Reading an Antibody Interface on Acyl Dehydratase, Edit by Edit

The target is an acyl dehydratase from Bradyrhizobium, and the binder is an antibody Fv with a heavy chain (HC) and a light chain (LC). Residues are numbered sequentially along each chain, not by an antibody numbering scheme. All structures and all gains, losses and ties described here are computed estimates, not laboratory measurements.

Target sequence: MLTDHCFKVGQRLTRPGPPLTLQAFTDFGALLGTDAPIHNDAAYAAKTQYGTVISQGPLLLACYETWLCELFGEATWSRTGRLTAKFLDPARIGETVTLEMVVGETVEGRAHFEVRVVCGERLLALGSAAIDLQ

Starting design: VH: QVKLVQSGAEVKKPGASVKVSCKASGYTFTNYEIAWVRQAPGQGLEWIGEIVPGHNYVNYAQKFQGRATMTADTSTSTVYMELSSLRSEDTAVYYCARENLAYPYIAVWGQGTTVTVSS VL: DIQMTQSPSSLSASVGDRVTITCQASQDIKVYLNWYQQKPGKAPKLLIYYTSKLQSGVPSRFSGSGSGTDYTFTISSLQPEDIATYYCQQQNFEVITFGGGTKVEIK

Modelled complex:
Amino acid sequence: MLTDHCFKVGQRLTRPGPPLTLQAFTDFGALLGTDAPIHNDAAYAAKTQYGTVISQGPLLLACYETWLCELFGEATWSRTGRLTAKFLDPARIGETVTLEMVVGETVEGRAHFEVRVVCGERLLALGSAAIDLQ
Amino acid sequence: QVKLVQSGAEVKKPGASVKVSCKASGYTFTNYEIAWVRQAPGQGLEWIGEIVPGHNYVNYAQKFQGRATMTADTSTSTVYMELSSLRSEDTAVYYCARENLAYPYIAVWGQGTTVTVSS
Amino acid sequence: DIQMTQSPSSLSASVGDRVTITCQASQDIKVYLNWYQQKPGKAPKLLIYYTSKLQSGVPSRFSGSGSGTDYTFTISSLQPEDIATYYCQQQNFEVITFGGGTKVEIK
């Protein structure tokens, strides 16, 4: 529960993203049915414009759900949580990504956040999250 | 202050193309969506699409697929919207606008660019 | 695409009257519904976001409510400067959709 945290509007929160390994992509794909060859077949991926295996976009967002559950609680997230994003550039196997959130205003007990996934200077995803506070 | 300044009015003939510019200032240009919205005389607001400048992301309303092209120049913080194969019903004021990320709304609008299509 | 049906298309009321405008979405938009005011020759101005929240500097006579597919915008006491066209707009989905607008005039 987020009873001990004091967030300020504009505060930037960061966290390391998930390991971008073939096993992670394969496991995620098997779990959610997002197992297109671009995510798990190196020979196929080598022939694409990316030249290598890339992550599913939703894999990156799942880490935000975990993060928000840690901050606010799983029950609160499941009941009231919203997470949306636009995927601007794929995360490639072996890359190190950073998850960012920027604290927005809380409106009638609902917290809002800007969400950005970055790899160095590259912006991979852009979106928002919201959750009711207790 | 977030500010959007658009290019001047255009008069075009049917079948031509028009390219409207929108120069942004007061924020990190590549970190937010820019939407394009038009309004024909006496009519309502119509969303054309959006772009995330400096990235490989453009989303067009179905009505404008194949005719609208949005691009950006990050060195000048300028977004462009080009509409091809113009018809008289494309006569409108064209607005660029920056979307708010944490709360999904449009708070900042350009001043509008009038495009007139007449023979 | 999500359709937004706004009613009425126009109305006339006296200064001091309560004015109500409705907006219906073709699907649940989960309270991500905004209201804009537009005066002739001007760009739209955000009045209300997230169904009920007033933008900074917007007079308290403006209000919004609703959920699911049904939303309402109210001016509690119409003033001469409120002559404008009002638009609802949903942003729950990837495609942004506006209502058809409601032109408000003084009798």

The starting design sits on a patch of strands and loops that mixes charged and greasy side chains. In the model, HC Glu33 and HC Glu50 both form salt bridges with target Lys86. HC Val52, HC His55 and HC Tyr57 lie along target Leu88 and its neighbours, while HC Leu101 reaches target Leu126 and Gly127. HC Tyr103 meets target Glu105, Val107 and His112. On the light chain, Tyr50 hydrogen-bonds to target Arg110, Asn92 holds target Arg82, and Lys53 rests against target Val107. This is the first working design, and each edit below is made on the working design of the moment.

What happens if HC Tyr32 in CDR-H1 becomes a small polar residue, Tyr32Ser? The tyrosine makes only light contact with target Glu114, Arg116 and Leu126. The edited design ranks worse in the predictions, so the working design keeps its tyrosine. Ser32 has no lasting contact with the target, and nearby HC Asn31 loses its hold on target Arg116. A likely reason is the loss of the large aromatic ring.

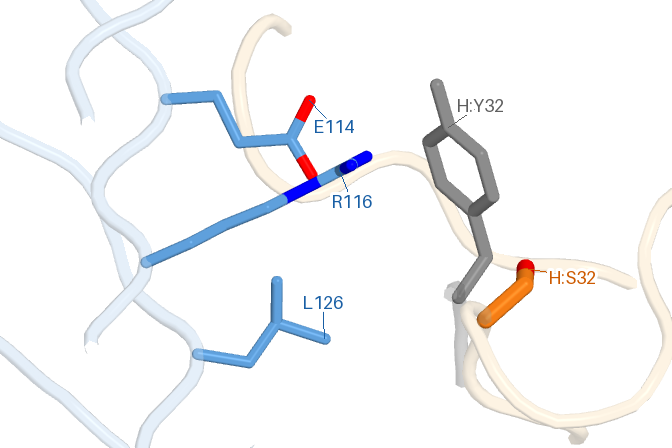
Close-up of HC Tyr32Ser, old side chain gray and new one orange, with target Glu114, Arg116 and Leu126 in blue. In every panel, a dashed line is a polar contact in that particular model; the description keeps to bonds found in a majority of the models.

Does LC Glu94 in CDR-L3 matter, and what does Glu94Pro do? The glutamate has no lasting contact with the target. The edit is predicted to be harmless, scoring level with the working design, which is left unchanged. Pro94 finds no contact either, so there was probably little here to lose.

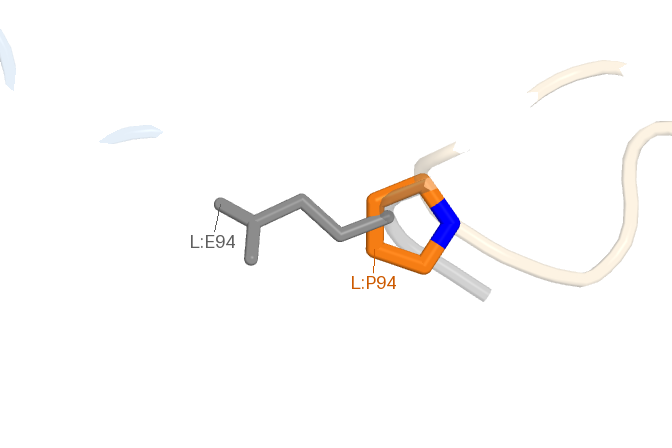
Close-up of LC Glu94Pro, with no target residue close enough to be drawn.

Can the binder do without one of its two acids at target Lys86? The edit is HC Glu33Ala in CDR-H1, which removes a salt bridge to Lys86 and shortens a side chain that also touches target Leu126. This design is expected to be a stronger binder, and it becomes the working design. Ala33 only grazes Lys86 and Leu126, and LC Tyr32 picks up a hydrogen bond to target Arg110 as LC Tyr50 gives one up. The contacts alone don't account for the gain; perhaps Glu33 was partly redundant, since HC Glu50 still pairs with Lys86.

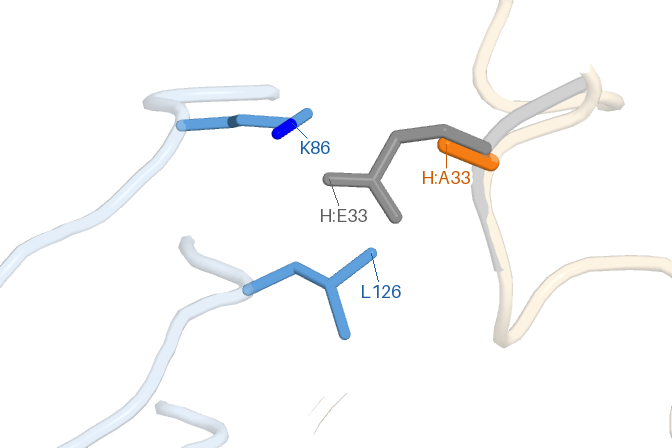
Close-up of HC Glu33Ala with target Lys86 and Leu126.

Would a stiffer residue help at LC position 52 in CDR-L2? The edit is Ser52Pro, and the serine makes slight contact with target Glu108. Computed binding neither rises nor falls appreciably, and the edit is not carried forward. Pro52 does lie more firmly against Glu108, but that extra contact brings no predicted benefit.

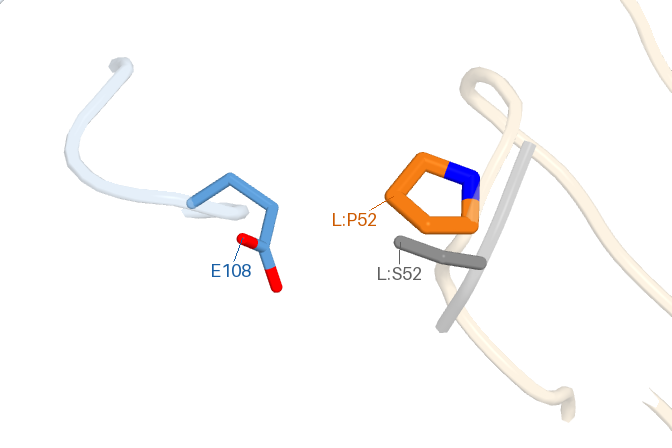
Close-up of LC Ser52Pro with target Glu108.

What if two contact residues change at once, HC Leu101Glu in CDR-H3 and LC Lys53His in CDR-L2? Leu101 touches target Glu114, Leu126 and Gly127, and Lys53 touches target Val107. Together the edits are predicted to be harmful, and the working design keeps both original residues. Glu101 retains only Leu126, while His53 still reaches Val107. The salt bridge from HC Glu50 to target Lys86 disappears, and HC Glu99 forms one instead. An acid near target Glu114 may be unwelcome, but the pair was tested together, so the blame can't be assigned.

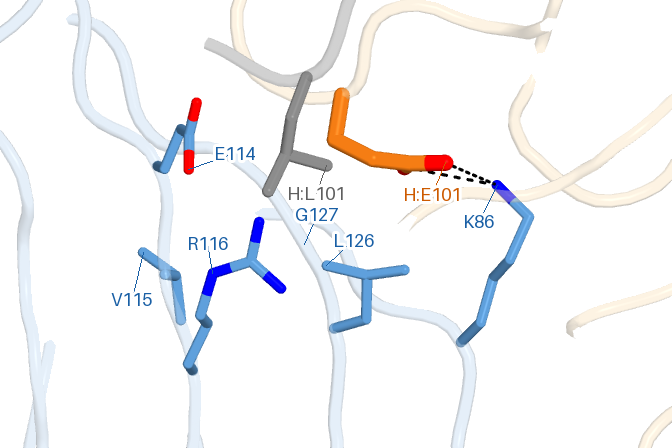
Close-up of HC Leu101Glu with target Lys86, Glu114, Val115, Arg116, Leu126 and Gly127.

Is there room for one more carbon at HC position 52 in CDR-H2? The edit is Val52Ile, and the valine nestles against target Leu88 and Leu126. The result scores far below the working design, which keeps its valine. The model no longer places the binder reliably, so there are no new contacts to read. The added bulk may fit poorly, though that remains a guess.

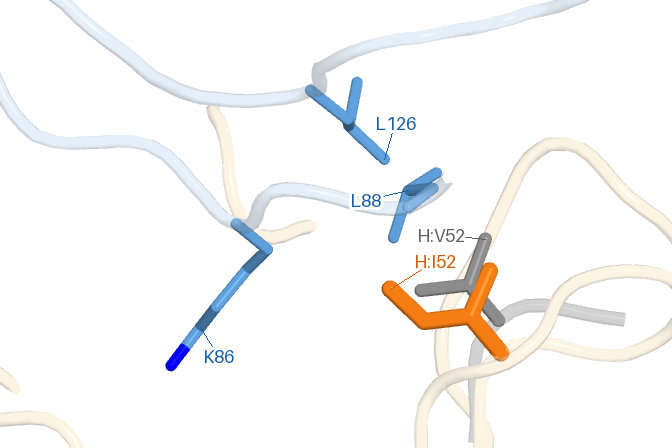
Close-up of HC Val52Ile with target Lys86, Leu88 and Leu126.

Can an aromatic phenol replace the imidazole of HC His55 in CDR-H2? The edit is His55Tyr, and the histidine contacts target Leu88 and Leu123. The two versions rank about equal in the predictions, so His55 remains. Tyr55 keeps both leucines, adds target Asp89, and hydrogen-bonds to the backbone of Leu123. Why these additions earn nothing is not evident from the contacts.

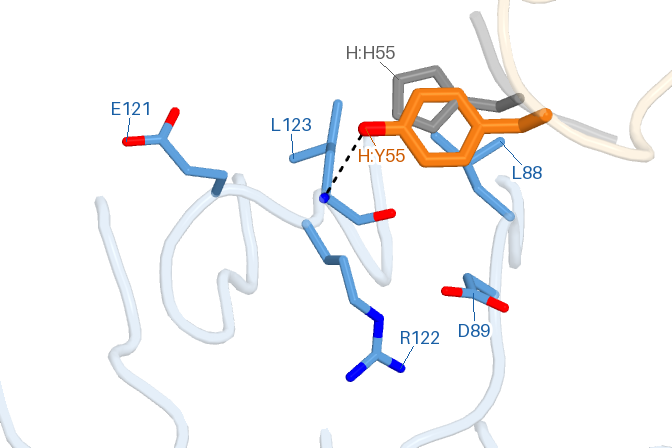
Close-up of HC His55Tyr with target Leu88, Asp89, Glu121, Arg122 and Leu123.

What if HC Tyr32 loses its side chain altogether, as Tyr32Gly? The ring still makes only light contact with target Glu114, Arg116 and Leu126. This design is expected to be a weaker binder, and the tyrosine stays. Gly32 merely grazes Leu126, and contacts from HC Asn31, Val52 and Leu101 are lost around it. As with serine, the missing aromatic bulk is the likely cause.

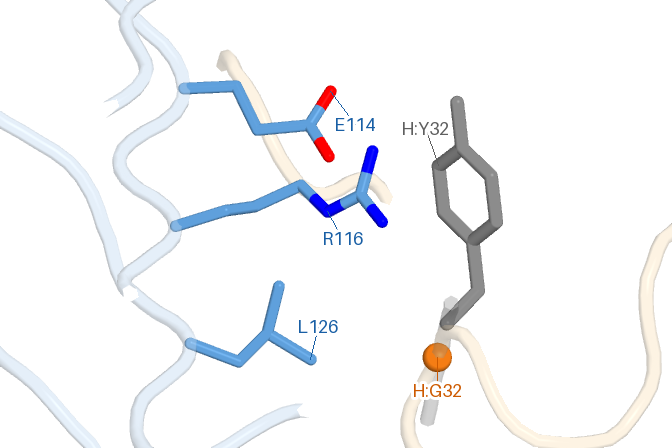
Close-up of HC Tyr32Gly with target Glu114, Arg116 and Leu126.

How does the tip of CDR-H3 respond to a negative charge? The edit is HC Tyr103Asp, where the tyrosine contacts target Val107 and His112. Computed binding goes down sharply, and the edit is dropped. Asp103 has only faint contact with target Glu105 and His112, although LC Lys53 gains a salt bridge to Glu105. Placing an acid close to target Glu105 probably causes repulsion.

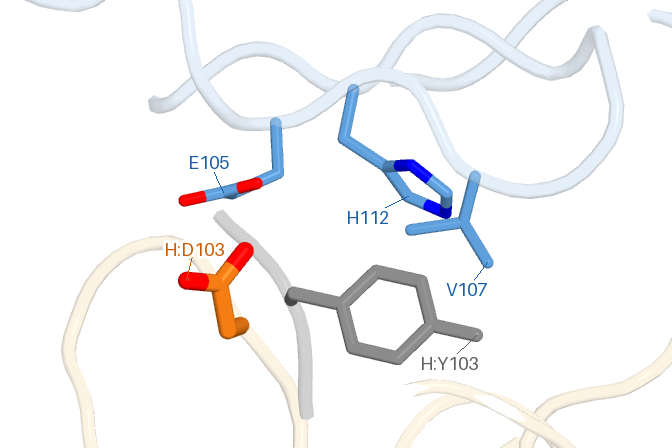
Close-up of HC Tyr103Asp with target Glu105, Val107 and His112.

Could a flexible, positively charged chain replace HC Tyr57 in CDR-H2? The edit is Tyr57Lys, and the tyrosine lies against target Lys86 and Leu88. The design ranks far worse by prediction, and Tyr57 is retained. The model gives no dependable placement of the complex. A second positive charge beside Lys86 is a plausible cause, along with the loss of the ring.

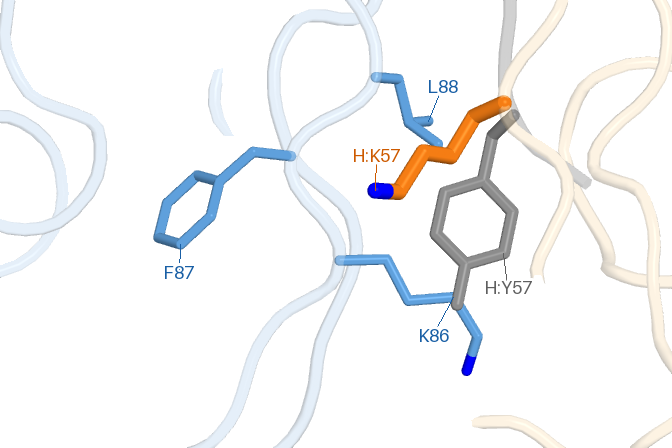
Close-up of HC Tyr57Lys with target Lys86, Phe87 and Leu88.

What do two neighbouring edits in CDR-L2 do together, LC Ser52Phe and LC Lys53Arg? Ser52 makes slight contact with target Glu108, and Lys53 rests on target Val107. The pair is predicted to be helpful, and both edits enter the working design. Phe52 now lies against Glu108, while Arg53 keeps Val107 and forms a salt bridge with target Glu105. That opposite-charge pairing may contribute, but the test doesn't separate the two edits.

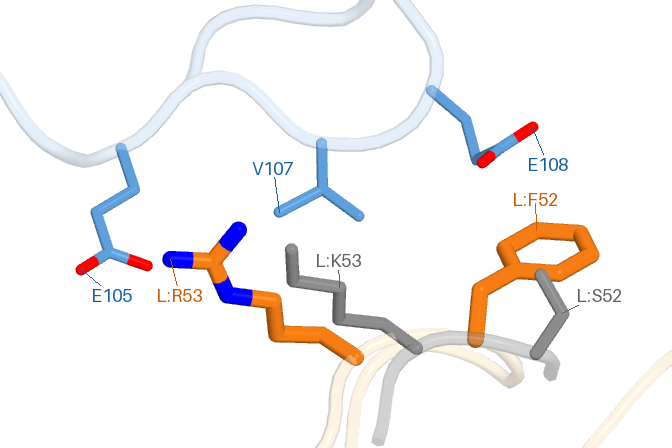
Close-up of LC Ser52Phe and Lys53Arg with target Glu105, Val107 and Glu108.

What if the charge of HC Glu99 in CDR-H3 is reversed, as Glu99Arg? The glutamate only brushes target Lys86. The edited design scores far below the working design, which keeps the acid. Again the model can't settle the complex convincingly. Repulsion between Arg99 and Lys86 is the simplest explanation.

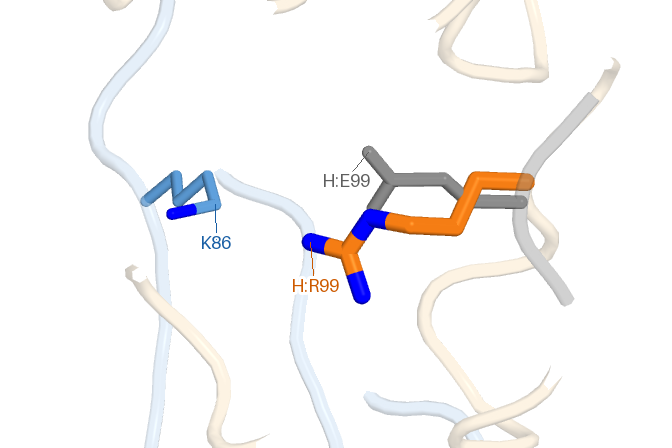
Close-up of HC Glu99Arg with target Lys86.

Can the tip of CDR-H3 manage without its phenol? The edit is HC Tyr103Pro. In the working design, Tyr103 touches target Glu105, Val107 and His112, with hydrogen bonds to His112 and to the backbones of Glu105, Val107 and Arg110. Despite all that, the proline version ranks better in the predictions and becomes the working design. Pro103 keeps contact with Glu105 and His112, while HC Tyr32 gains a hydrogen bond to target Glu114 and HC Asn31 touches target Arg116. Those neighbouring gains may offset the lost bonds, but the contacts don't fully explain the improvement.

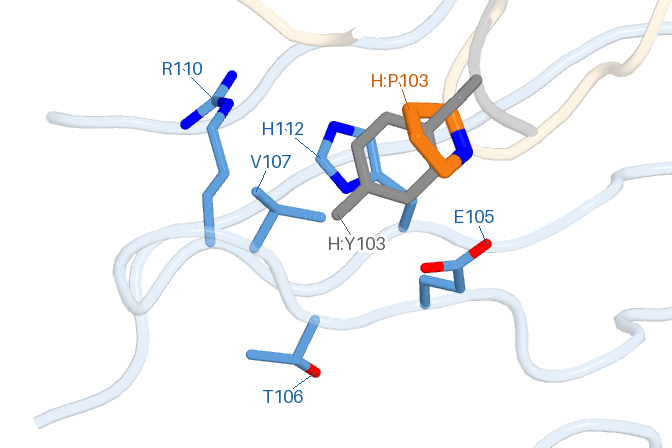
Close-up of HC Tyr103Pro with target Glu105, Thr106, Val107, Arg110 and His112.

Is a greasy side chain tolerated at HC position 31 in CDR-H1? The edit is Asn31Leu. Asn31 contacts target Arg116 and hydrogen-bonds to it through its own backbone. The change is predicted to be neutral, and Asn31 is kept. Leu31 lightly meets target Arg116, Leu123 and Leu126, but the backbone bond goes, as does HC Tyr32's bond to Glu114. The contacts don't show why these losses cost nothing.

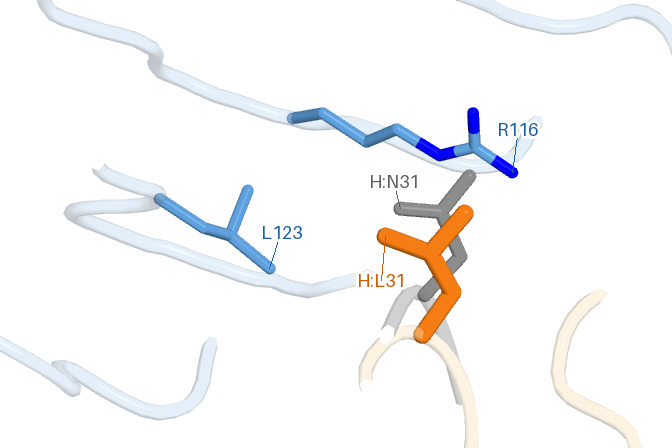
Close-up of HC Asn31Leu with target Arg116 and Leu123.

Does HC position 52 accept a large aromatic residue, Val52Tyr? The valine touches target Leu88 and Leu126. The tyrosine version is expected to be a weaker binder, so Val52 holds its place. Tyr52 keeps both leucines and adds target Lys86, yet HC Asn31 and HC Tyr32 lose their bonds to Arg116 and Glu114. Extra size here may disturb the neighbouring loop.

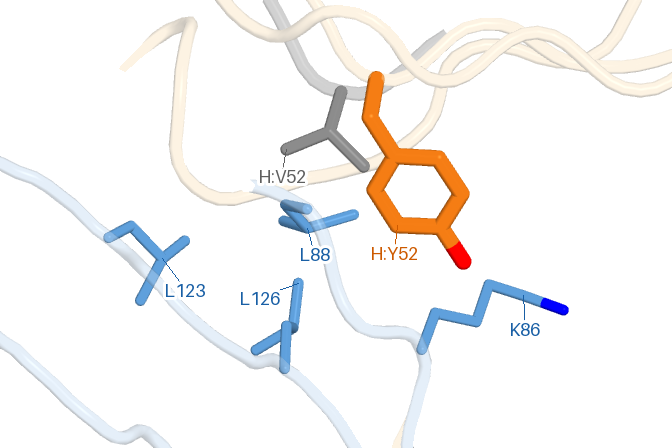
Close-up of HC Val52Tyr with target Lys86, Leu88, Leu123 and Leu126.

The best design overall carries HC Glu33Ala, HC Tyr103Pro, LC Ser52Phe and LC Lys53Arg, and it ranks far better than the starting design in the predictions.

Final design: VH: QVKLVQSGAEVKKPGASVKVSCKASGYTFTNYAIAWVRQAPGQGLEWIGEIVPGHNYVNYAQKFQGRATMTADTSTSTVYMELSSLRSEDTAVYYCARENLAPPYIAVWGQGTTVTVSS VL: DIQMTQSPSSLSASVGDRVTITCQASQDIKVYLNWYQQKPGKAPKLLIYYTFRLQSGVPSRFSGSGSGTDYTFTISSLQPEDIATYYCQQQNFEVITFGGGTKVEIK

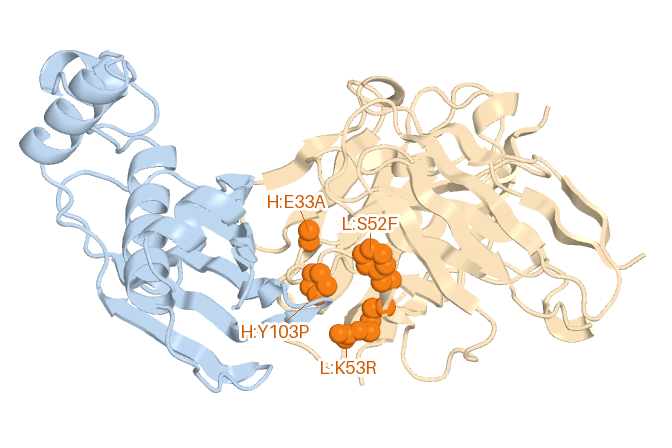
The whole final complex, target pale blue and binder pale orange, with side chains that differ from the start as orange spheres.

What, then, does this target want from a binder? Around target Leu88 and Leu126, the predictions favor a compact valine at HC 52; both larger replacements score lower. They favor an aromatic ring at HC 57, where lysine does badly, and at HC 32, where serine and glycine both fall short. HC 55 accepts histidine or tyrosine, and HC 31 accepts asparagine or leucine.

Target Lys86 calls for restraint with positive charge: lysine at HC 57 and arginine at HC 99 are both predicted to be very harmful. HC Glu50 supplies the matching acid in the final model, though it was never tested by an edit. A second acid at HC 33 is not needed, and alanine ranks better there. Near target Glu105, the predictions favor proline over tyrosine at HC 103 and strongly disfavor aspartate.

In CDR-L2, phenylalanine at LC 52 with arginine at LC 53 is favored as a pair, with the credit unassigned; proline alone at LC 52 changes little. Leucine at HC 101 looks worth keeping, but its replacement by glutamate was tested only alongside another edit. LC 94, away from the contacts, matters little in the one change tried. Overall, the predictions favor matching charge and size to each spot over simply collecting more contacts.